# Minibinder mutations at the Imm33 domain interface

The binder covers a mixed surface on a bacterial Imm33 domain-containing immunity protein: strands that expose hydrophobic and charged side chains, flanking loops rich in acidic residues and prolines, and a few helical segments.

Target sequence: MAKKFRLKAEDIKPLATGRGACFATDMITCNGKLVGFMYREAPDGPEDSGWRFMAGLEDQDYMDDPANHDVYDVNTIANYDPSIVPLLDEPEGSVFERTPGTKNFRPVTDWAPPED

Starting binder sequence: MSKRRKTKKIMEAWQEAYEQYLKVAPLAKEGWKYAEKYEEIVEKGENKEEIKEELKEKMREVIKKLEELAKNAIGLIEEEIEINIARLREVIK

Folding the sequences together gives this model.
């Protein structure tokens, strides 16, 4: 299924290069939402930053559908939402949730990614 | 709540796209190195036309390899490839 990305390839700038791959939901790249929830887990392999980004609006059925996700360079997601850039060096295990209506995130301490 | 079967499907789809990312990343790094050297020569105003043309040719070779990878790209890996092609084409323009 062809996705309609909000940003054009030629408009992607070097905001956070050299940070490897991440996973993100289509709500960010196709539906104009900012990152509302982000976490860093153990990398799945070489070049994986461990970062996973979502709008925070996705229900479980949305999250369970592989068509709603993709692999990106971290820099690509930083172009969609530059407010994540100050957090990109936070360690594995970090979890952040956006304070609604702001560009500030707060740490989340009572959440862990689903076990497989 | 995530179910095991749906989680496994997500991991399999991500694995394939991620494996394509791993093929793109070294080409992207190579192309950006050539672009950086070319831009340095231009910025300094150096009269090194043979070297500049060699760097352009190397960037064109990277673009060709990236275009070949794009034929089989899955999901946004095609977009990541396009981002890198756009960068290199702007430099050699």
């Amino acid at each position: 299924m062809a996705k309609k990305f909000r940003l054009k390839a030629e408009d992607i700038k070097p905001l956070a290069t050299g940070r490897g791959a991440c996973f993100a939901t289509d709500m960010i790249t196709c539906n104009g939402k900012l990152v509302g929830f982000m976490y860093r887990e153990a990398p799945d392999g070489p070049e994986d930053s461990g970062w996973r980004f979502m709008a925070g609006l996705e229900d479980q059925d949305y999250m369970d559908d592989p068509a709603n996700h993709d692999v990106y360079d971290v820099n690509t997601i930083a172009n969609y939402d530059p407010s994540i850039v100050p957090l990109l060096d936070e360690p594995e295990g970090s979890v952040f949730e956006r304070t609604p209506g702001t560009k500030n995130f707060r740490p989340v301490t009572d959440w862990a990614p689903p076990e497989d | 709540m995530s179910k095991r079967r749906k989680t496994k499907k997500i991991m399999e789809a991500w694995q394939e796209a991620y494996e394509q990312y791993l093929k793109v990343a070294p080409l992207a790094k190579e192309g950006w190195k050539y672009a950086e050297k070319y831009e340095e020569i231009v910025e300094k105003g150096e009269n090194k036309e043979e070297i500049k043309e060699e760097l352009k040719e190397k960037m064109r070779e990277v673009i060709k390899k990236l275009e070949e990878l794009a034929k089989n790209a899955i999901g946004l890996i095609e977009e990541e490839i396009e981002i890198n092609i756009a960068r290199l084409r702007e430099v050699i323009k």

The 93-residue starting design meets this surface with helices 1 and 3. All structures and binding effects here are computed rather than measured, and they may be mistaken. Each round makes one mutation in the current lead, the best-ranked design up to that point, and compares the variant with it.

## Round 1: Tyr21Leu

Binder Tyr21, in helix 1, rests against target Ala21, Val71 and Asp73 and hydrogen bonds to Asp73. With leucine in its place, the design scores far below the starting design, which stays the current lead.

The variant has no reliably predicted binding pose. Leucine is still hydrophobic, so the likely losses are the ring's reach and the hydroxyl that pairs with the aspartate.

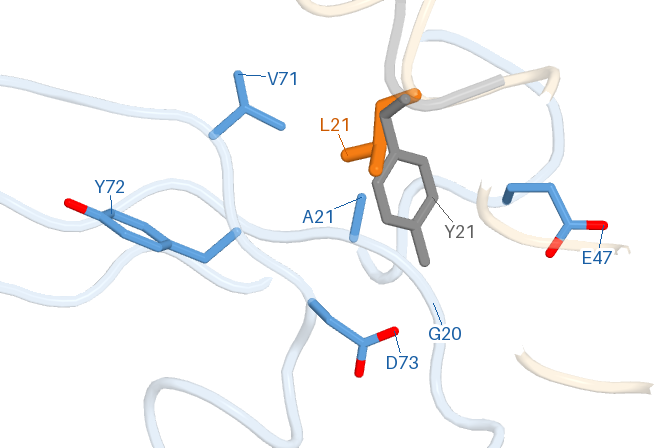
Tyr21Leu near target Ala21, Val71 and Asp73, with the old side chain in gray, the new one in orange and target residues in blue. Dashes in these pictures mark polar contacts in a single prediction; some don't hold up in repeat predictions, and the text doesn't count them.

## Round 2: Tyr21Ile

Isoleucine replaces the same tyrosine, the hydrogen-bond partner of target Asp73. This mutation is computed to be strongly unfavorable and is dropped.

Again the binder cannot be placed with confidence. Two differently branched aliphatic residues fare alike, which suggests that hydrophobic character alone is insufficient at this partly polar site.

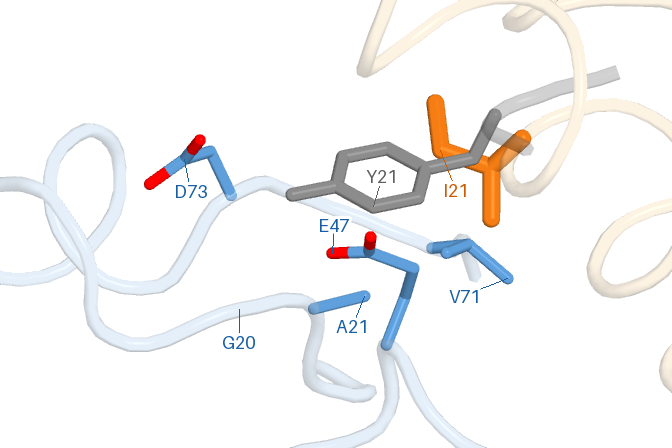
Tyr21Ile beside target Gly20, Ala21, Val71 and Asp73.

## Round 3: Leu22Tyr

Binder Leu22, in helix 1, lies against Pro46 and Glu47 in a target loop. The tyrosine variant scores far below the current lead.

No dependable model of the complex emerges. A longer, rigid ring may not fit where leucine sits against the loop.

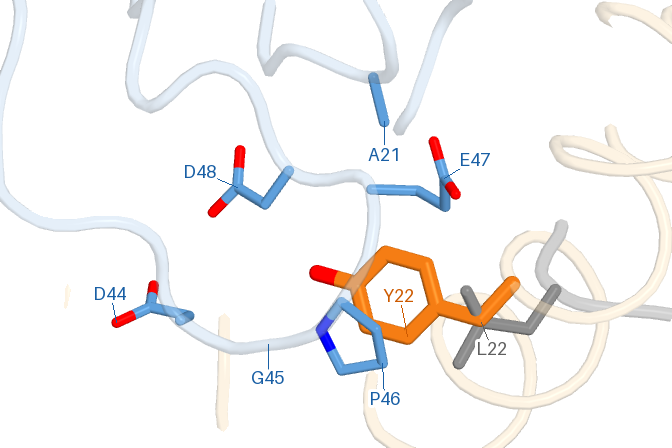
Leu22Tyr at the target loop from Asp44 to Asp48.

## Round 4: Met1Arg

Arginine replaces Met1, which begins the binder's N-terminal loop and has no consistent contact with the target. The change is computed to be unfavorable and is set aside.

The variant's placement is uncertain, and the contacts do not explain the result.

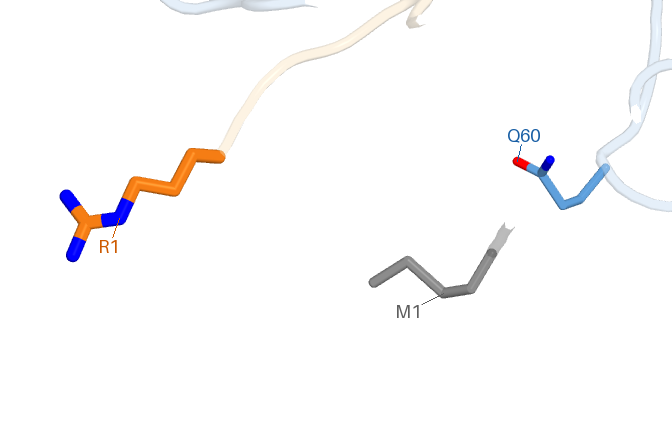
Met1Arg near target Gln60, with the variant superimposed on the earlier design's pose.

## Round 5: Glu82Leu

In binder helix 3, Glu82 touches target Ala9. Leucine here scores about level with the current lead and is not adopted.

Leu82 only grazes Ala9. It probably buries too little surface to benefit from being hydrophobic.

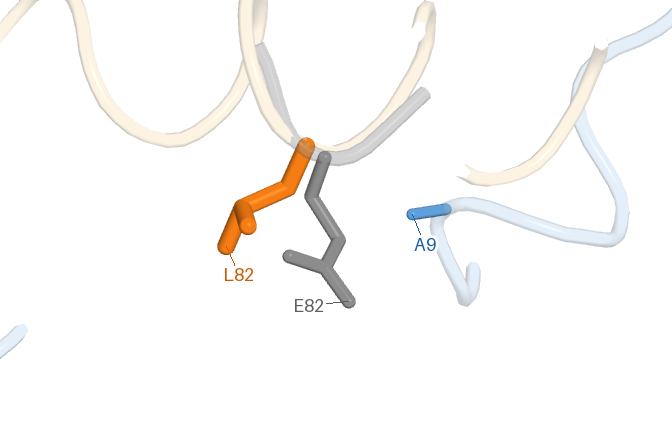
Glu82Leu next to target Ala9.

## Round 6: Ile83Met

Binder Ile83, also in helix 3, makes nonpolar contact with target Ala9 and Ile12. Swapping it for methionine is computed to be highly unfavorable.

The prediction does not settle on a bound arrangement. Methionine is longer and more flexible, and it may fill this small patch less snugly than branched isoleucine.

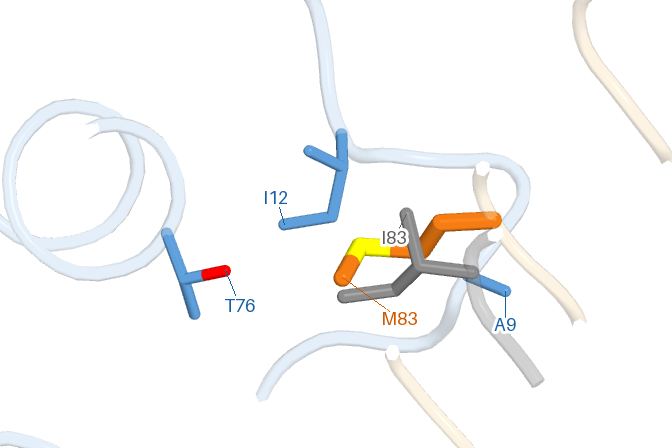
Ile83Met with target Ala9, Ile12 and Thr76.

## Round 7: Ile83Tyr

Tyrosine now takes the place of binder Ile83 against target Ala9 and Ile12. The result scores far below the current lead, so isoleucine stays.

This variant also lacks a trustworthy pose. Together with the methionine result, it suggests a site that suits a compact side chain and tolerates extra length poorly.

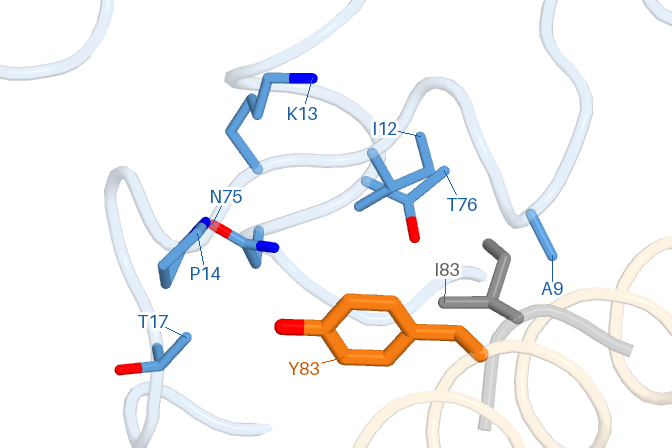
Ile83Tyr among target Ala9, Ile12, Pro14 and Thr76.

## Round 8: Glu79Asp

Glu79, in binder helix 3, leans on target Phe5. Shortening it to aspartate is computed to be unfavorable.

The new contacts cannot be assigned with confidence. Because the charge is unchanged, the missing methylene is the likely cause: glutamate can lay more of its aliphatic stem against an aromatic ring.

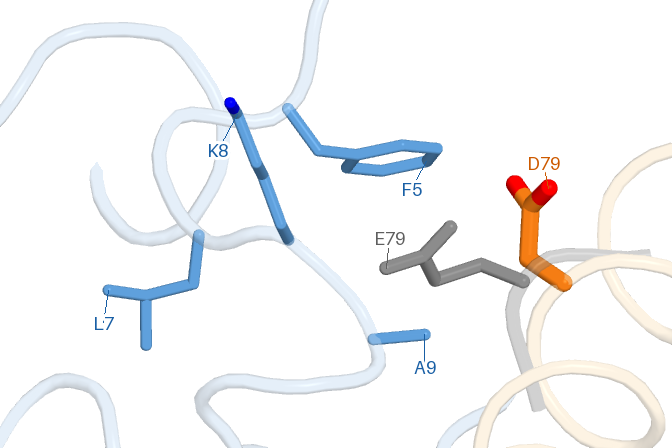
Glu79Asp near target Phe5, Leu7, Lys8 and Ala9.

## Round 9: Thr7Arg

Binder Thr7, in the loop just before helix 1, only brushes target Asp116. The arginine variant scores below the current lead and is not kept.

Arg7 forms salt bridges with target Glu41, Asp44 and Asp116, but it also comes close to the positively charged target Arg52. Elsewhere, binder Trp14 loses contact with target His69. Repulsion and lost packing may outweigh the salt bridges, which often contribute little when exposed to water.

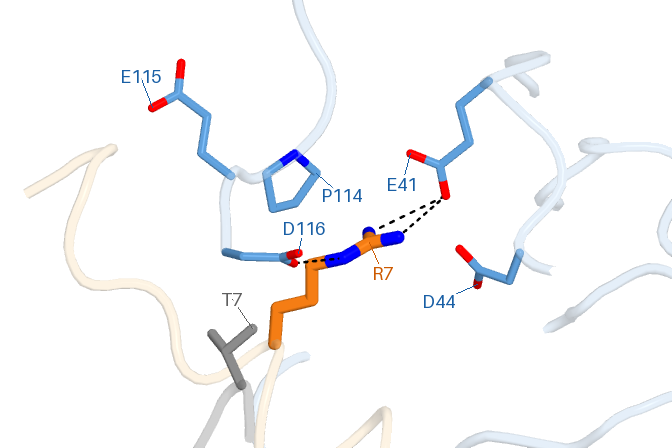
Thr7Arg with target Glu41, Asp44 and Asp116.

## Round 10: Lys6Ile

Lys6, in the same binder loop, has no stable partner on the target. Isoleucine at this position scores above the starting design, and the variant becomes the current lead.

Ile6 nestles against target Phe23, Arg52, Met54 and His69, and its backbone hydrogen bonds to target Tyr39. Its neighbors engage too: binder Lys3 meets target Gln60, binder Arg4 meets target Met54, and binder Arg5 forms a salt bridge with target Glu41. Binder Trp14, Tyr21 and Glu80 lose contact with target Phe23, Val71 and Tyr72, respectively. A nonpolar side chain probably anchors the loop where lysine would have to bury its charge beside an arginine.

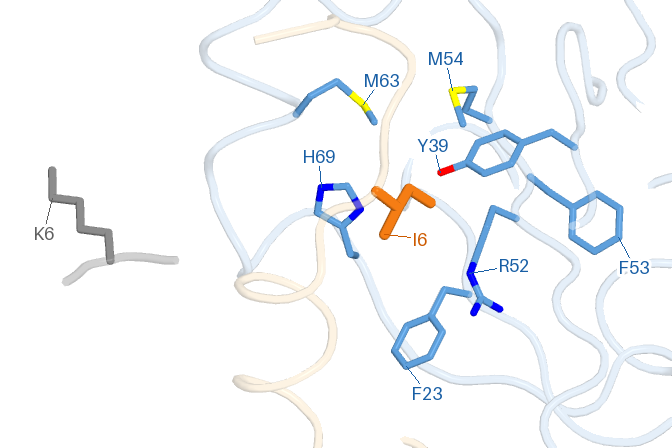
Lys6Ile among target Phe23, Tyr39, Arg52, Met54 and His69, with the old binder superimposed on the new pose.

## Round 11: Ile6Tyr

Tyrosine replaces binder Ile6, which touches target Phe23, Arg52, Met54 and His69. The mutation is computed to be unfavorable, and the current lead keeps isoleucine.

Tyr6 still reaches Phe23, Arg52 and His69, but loses Met54 and the backbone hydrogen bond to target Tyr39. Binder residues 3 to 5 also let go of target Gln60, Phe37 and Glu41. The larger ring appears to unseat the loop, a cost that added packing by binder Ile10, Glu80 and Ala86 does not seem to repay.

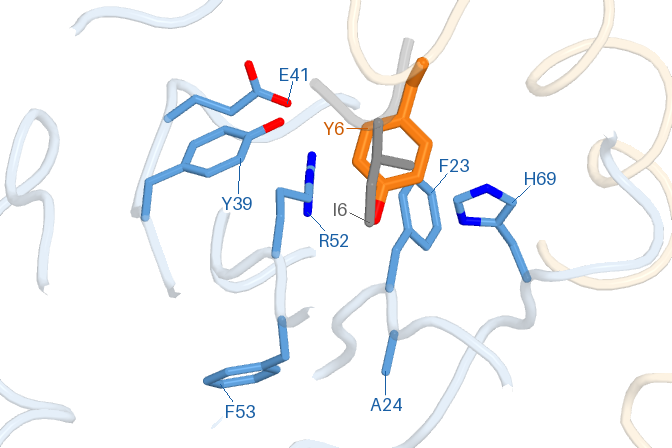
Ile6Tyr with target Phe23, Tyr39, Arg52 and His69.

## Round 12: Ile6Glu

Binder Ile6, seated on the patch around target Phe23 and Met54, changes to glutamate. This design scores far below the current lead.

No convincing pose is found. Although glutamate could in principle pair with target Arg52, burying a carboxylate among nonpolar groups is probably too costly. Isoleucine outranks both charged residues and the aromatic one at this position.

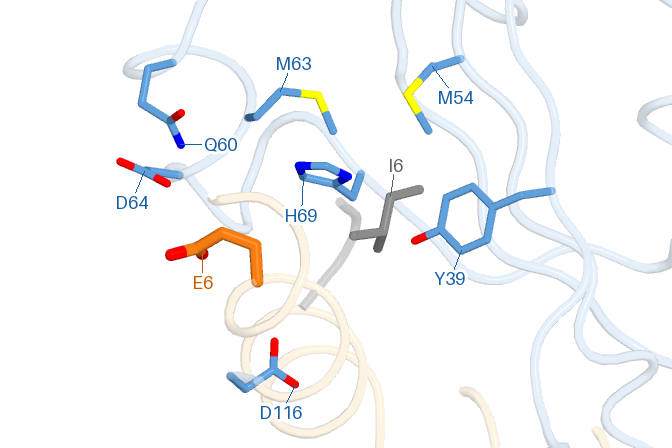
Ile6Glu near target Tyr39, Met54 and His69, with the variant overlaid on the earlier design's pose.

## Round 13: Trp14Leu

In the current lead, Trp14 of helix 1 contacts target His69 and Asp70 and hydrogen bonds to the backbone of target Pro66 and His69. Replacing it with leucine is computed to be favorable, and the mutation is carried forward.

Leu14 gives up those hydrogen bonds but keeps the packing and adds target Phe23 and Val71. Binder Ile10 gains target Asp64, and binder Tyr18 gains target Pro46 and Val71, while binder Ile6 and Tyr21 lose target Arg52 and Gly20, respectively. The smaller side chain may let helix 1 settle more closely onto the hydrophobic strand surface.

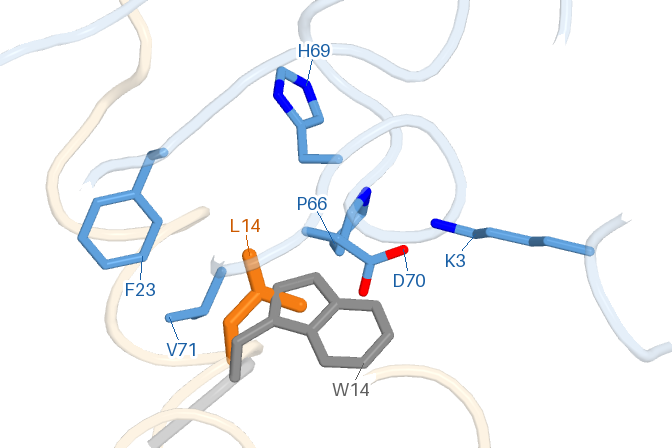
Trp14Leu with target Phe23, Pro66, His69, Asp70 and Val71.

## Round 14: Trp32Arg

Farther along binder helix 1, Trp32 lies on target loop residues Pro14 and Thr17. The arginine variant scores above the current lead and replaces it.

Arg32 touches only Thr17 and makes no salt bridge to the target. The gains appear elsewhere, as binder Ala17, Ala25 and Glu80 pick up packing with target Val71, Glu47 and Asp73, respectively. Removing a bulky ring at the rim may help the helices seat, and a positive charge may suit this generally acidic surface.

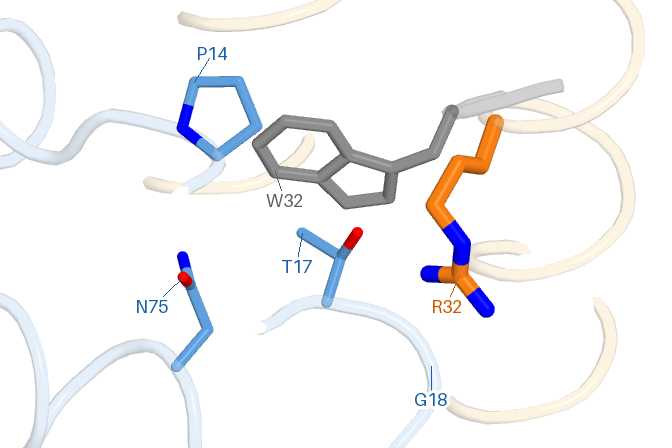
Trp32Arg beside target Pro14, Thr17, Gly18 and Asn75.

## Round 15: Leu76Ser

Binder Leu76, in helix 3, contacts target Phe5, Asp70, Val71 and Tyr72. Serine here is computed to be favorable and joins the current lead.

Ser76 stays against Asp70 and Tyr72 and forms hydrogen bonds to Asp70 and the backbone of Val71. It no longer reaches Phe5, and binder Ala17 loses contact with target Val71. A small hydroxyl side chain likely satisfies polar groups on this strand that leucine merely covers.

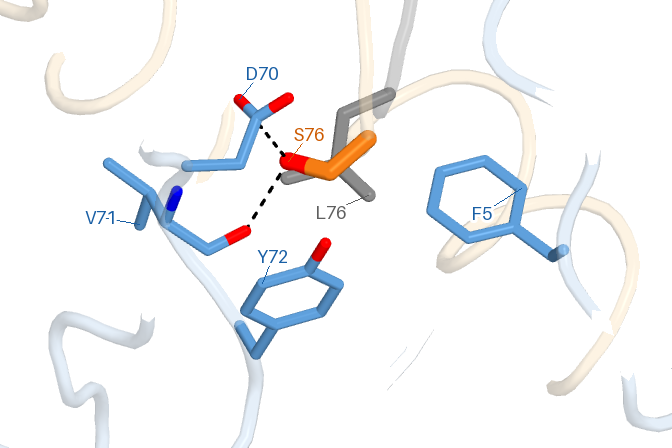
Leu76Ser with target Phe5, Asp70, Val71 and Tyr72.

## Round 16: Lys8Arg

Lys8, at the start of binder helix 1, touches target Asp116 and hydrogen bonds to it through its own backbone. Changing it to arginine is computed to be roughly neutral, so lysine stays.

Arg8 keeps the backbone hydrogen bond and adds a salt bridge with target Asp44. The cost of desolvating and ordering a long side chain may cancel the gain.

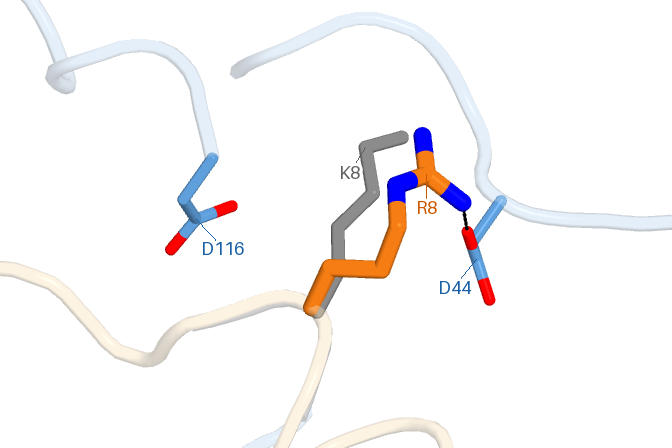
Lys8Arg near target Asp44 and Asp116.

## The design with Lys6Ile, Trp14Leu, Trp32Arg and Leu76Ser

The best design overall is the one from round 15, which carries these four mutations. It scores far above the starting design, and its interface is predicted with confidence.

Final binder sequence: MSKRRITKKIMEALQEAYEQYLKVAPLAKEGRKYAEKYEEIVEKGENKEEIKEELKEKMREVIKKLEELAKNAIGSIEEEIEINIARLREVIK

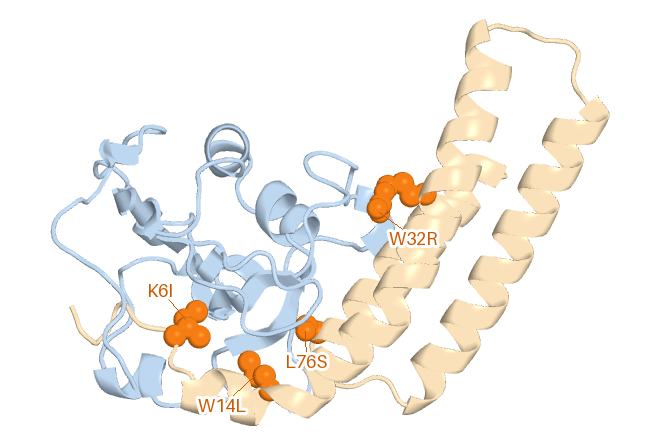
The whole final complex, with the target in pale blue, the binder in pale orange and the side chains that differ from the start as orange spheres.

## What this target wants from a binder

The predictions favor medium-sized, branched hydrophobic residues on the target's nonpolar patches. Binder Ile6 sits by target Phe23 and Met54 and appears to anchor the N-terminal loop, while binder Leu14 covers target Phe23 and Val71. Binder Leu22 suits the target loop at Pro46, and binder Ile83 suits target Ala9 and Ile12.

Along the target strand from Asp70 to Asp73, the predictions favor hydroxyl groups with suitable reach: tyrosine at binder position 21 and serine at 76. They also prefer glutamate to aspartate at binder position 79, beside target Phe5, and arginine to tryptophan at binder position 32. Binder Arg5, Tyr18, Lys29 and Glu80 supply further polar contacts in the model, though no round tests them.

The binder substitutions to avoid, by the same predictions, are large aromatics at 6, 14, 22 and 83, methionine at 83, a charge at 6, and aliphatic residues at 21. Although the target is acidic, extra salt bridges from positions 7 and 8 bring no computed benefit, so fit and well-placed hydrogen bonds look like the better route to predicted affinity.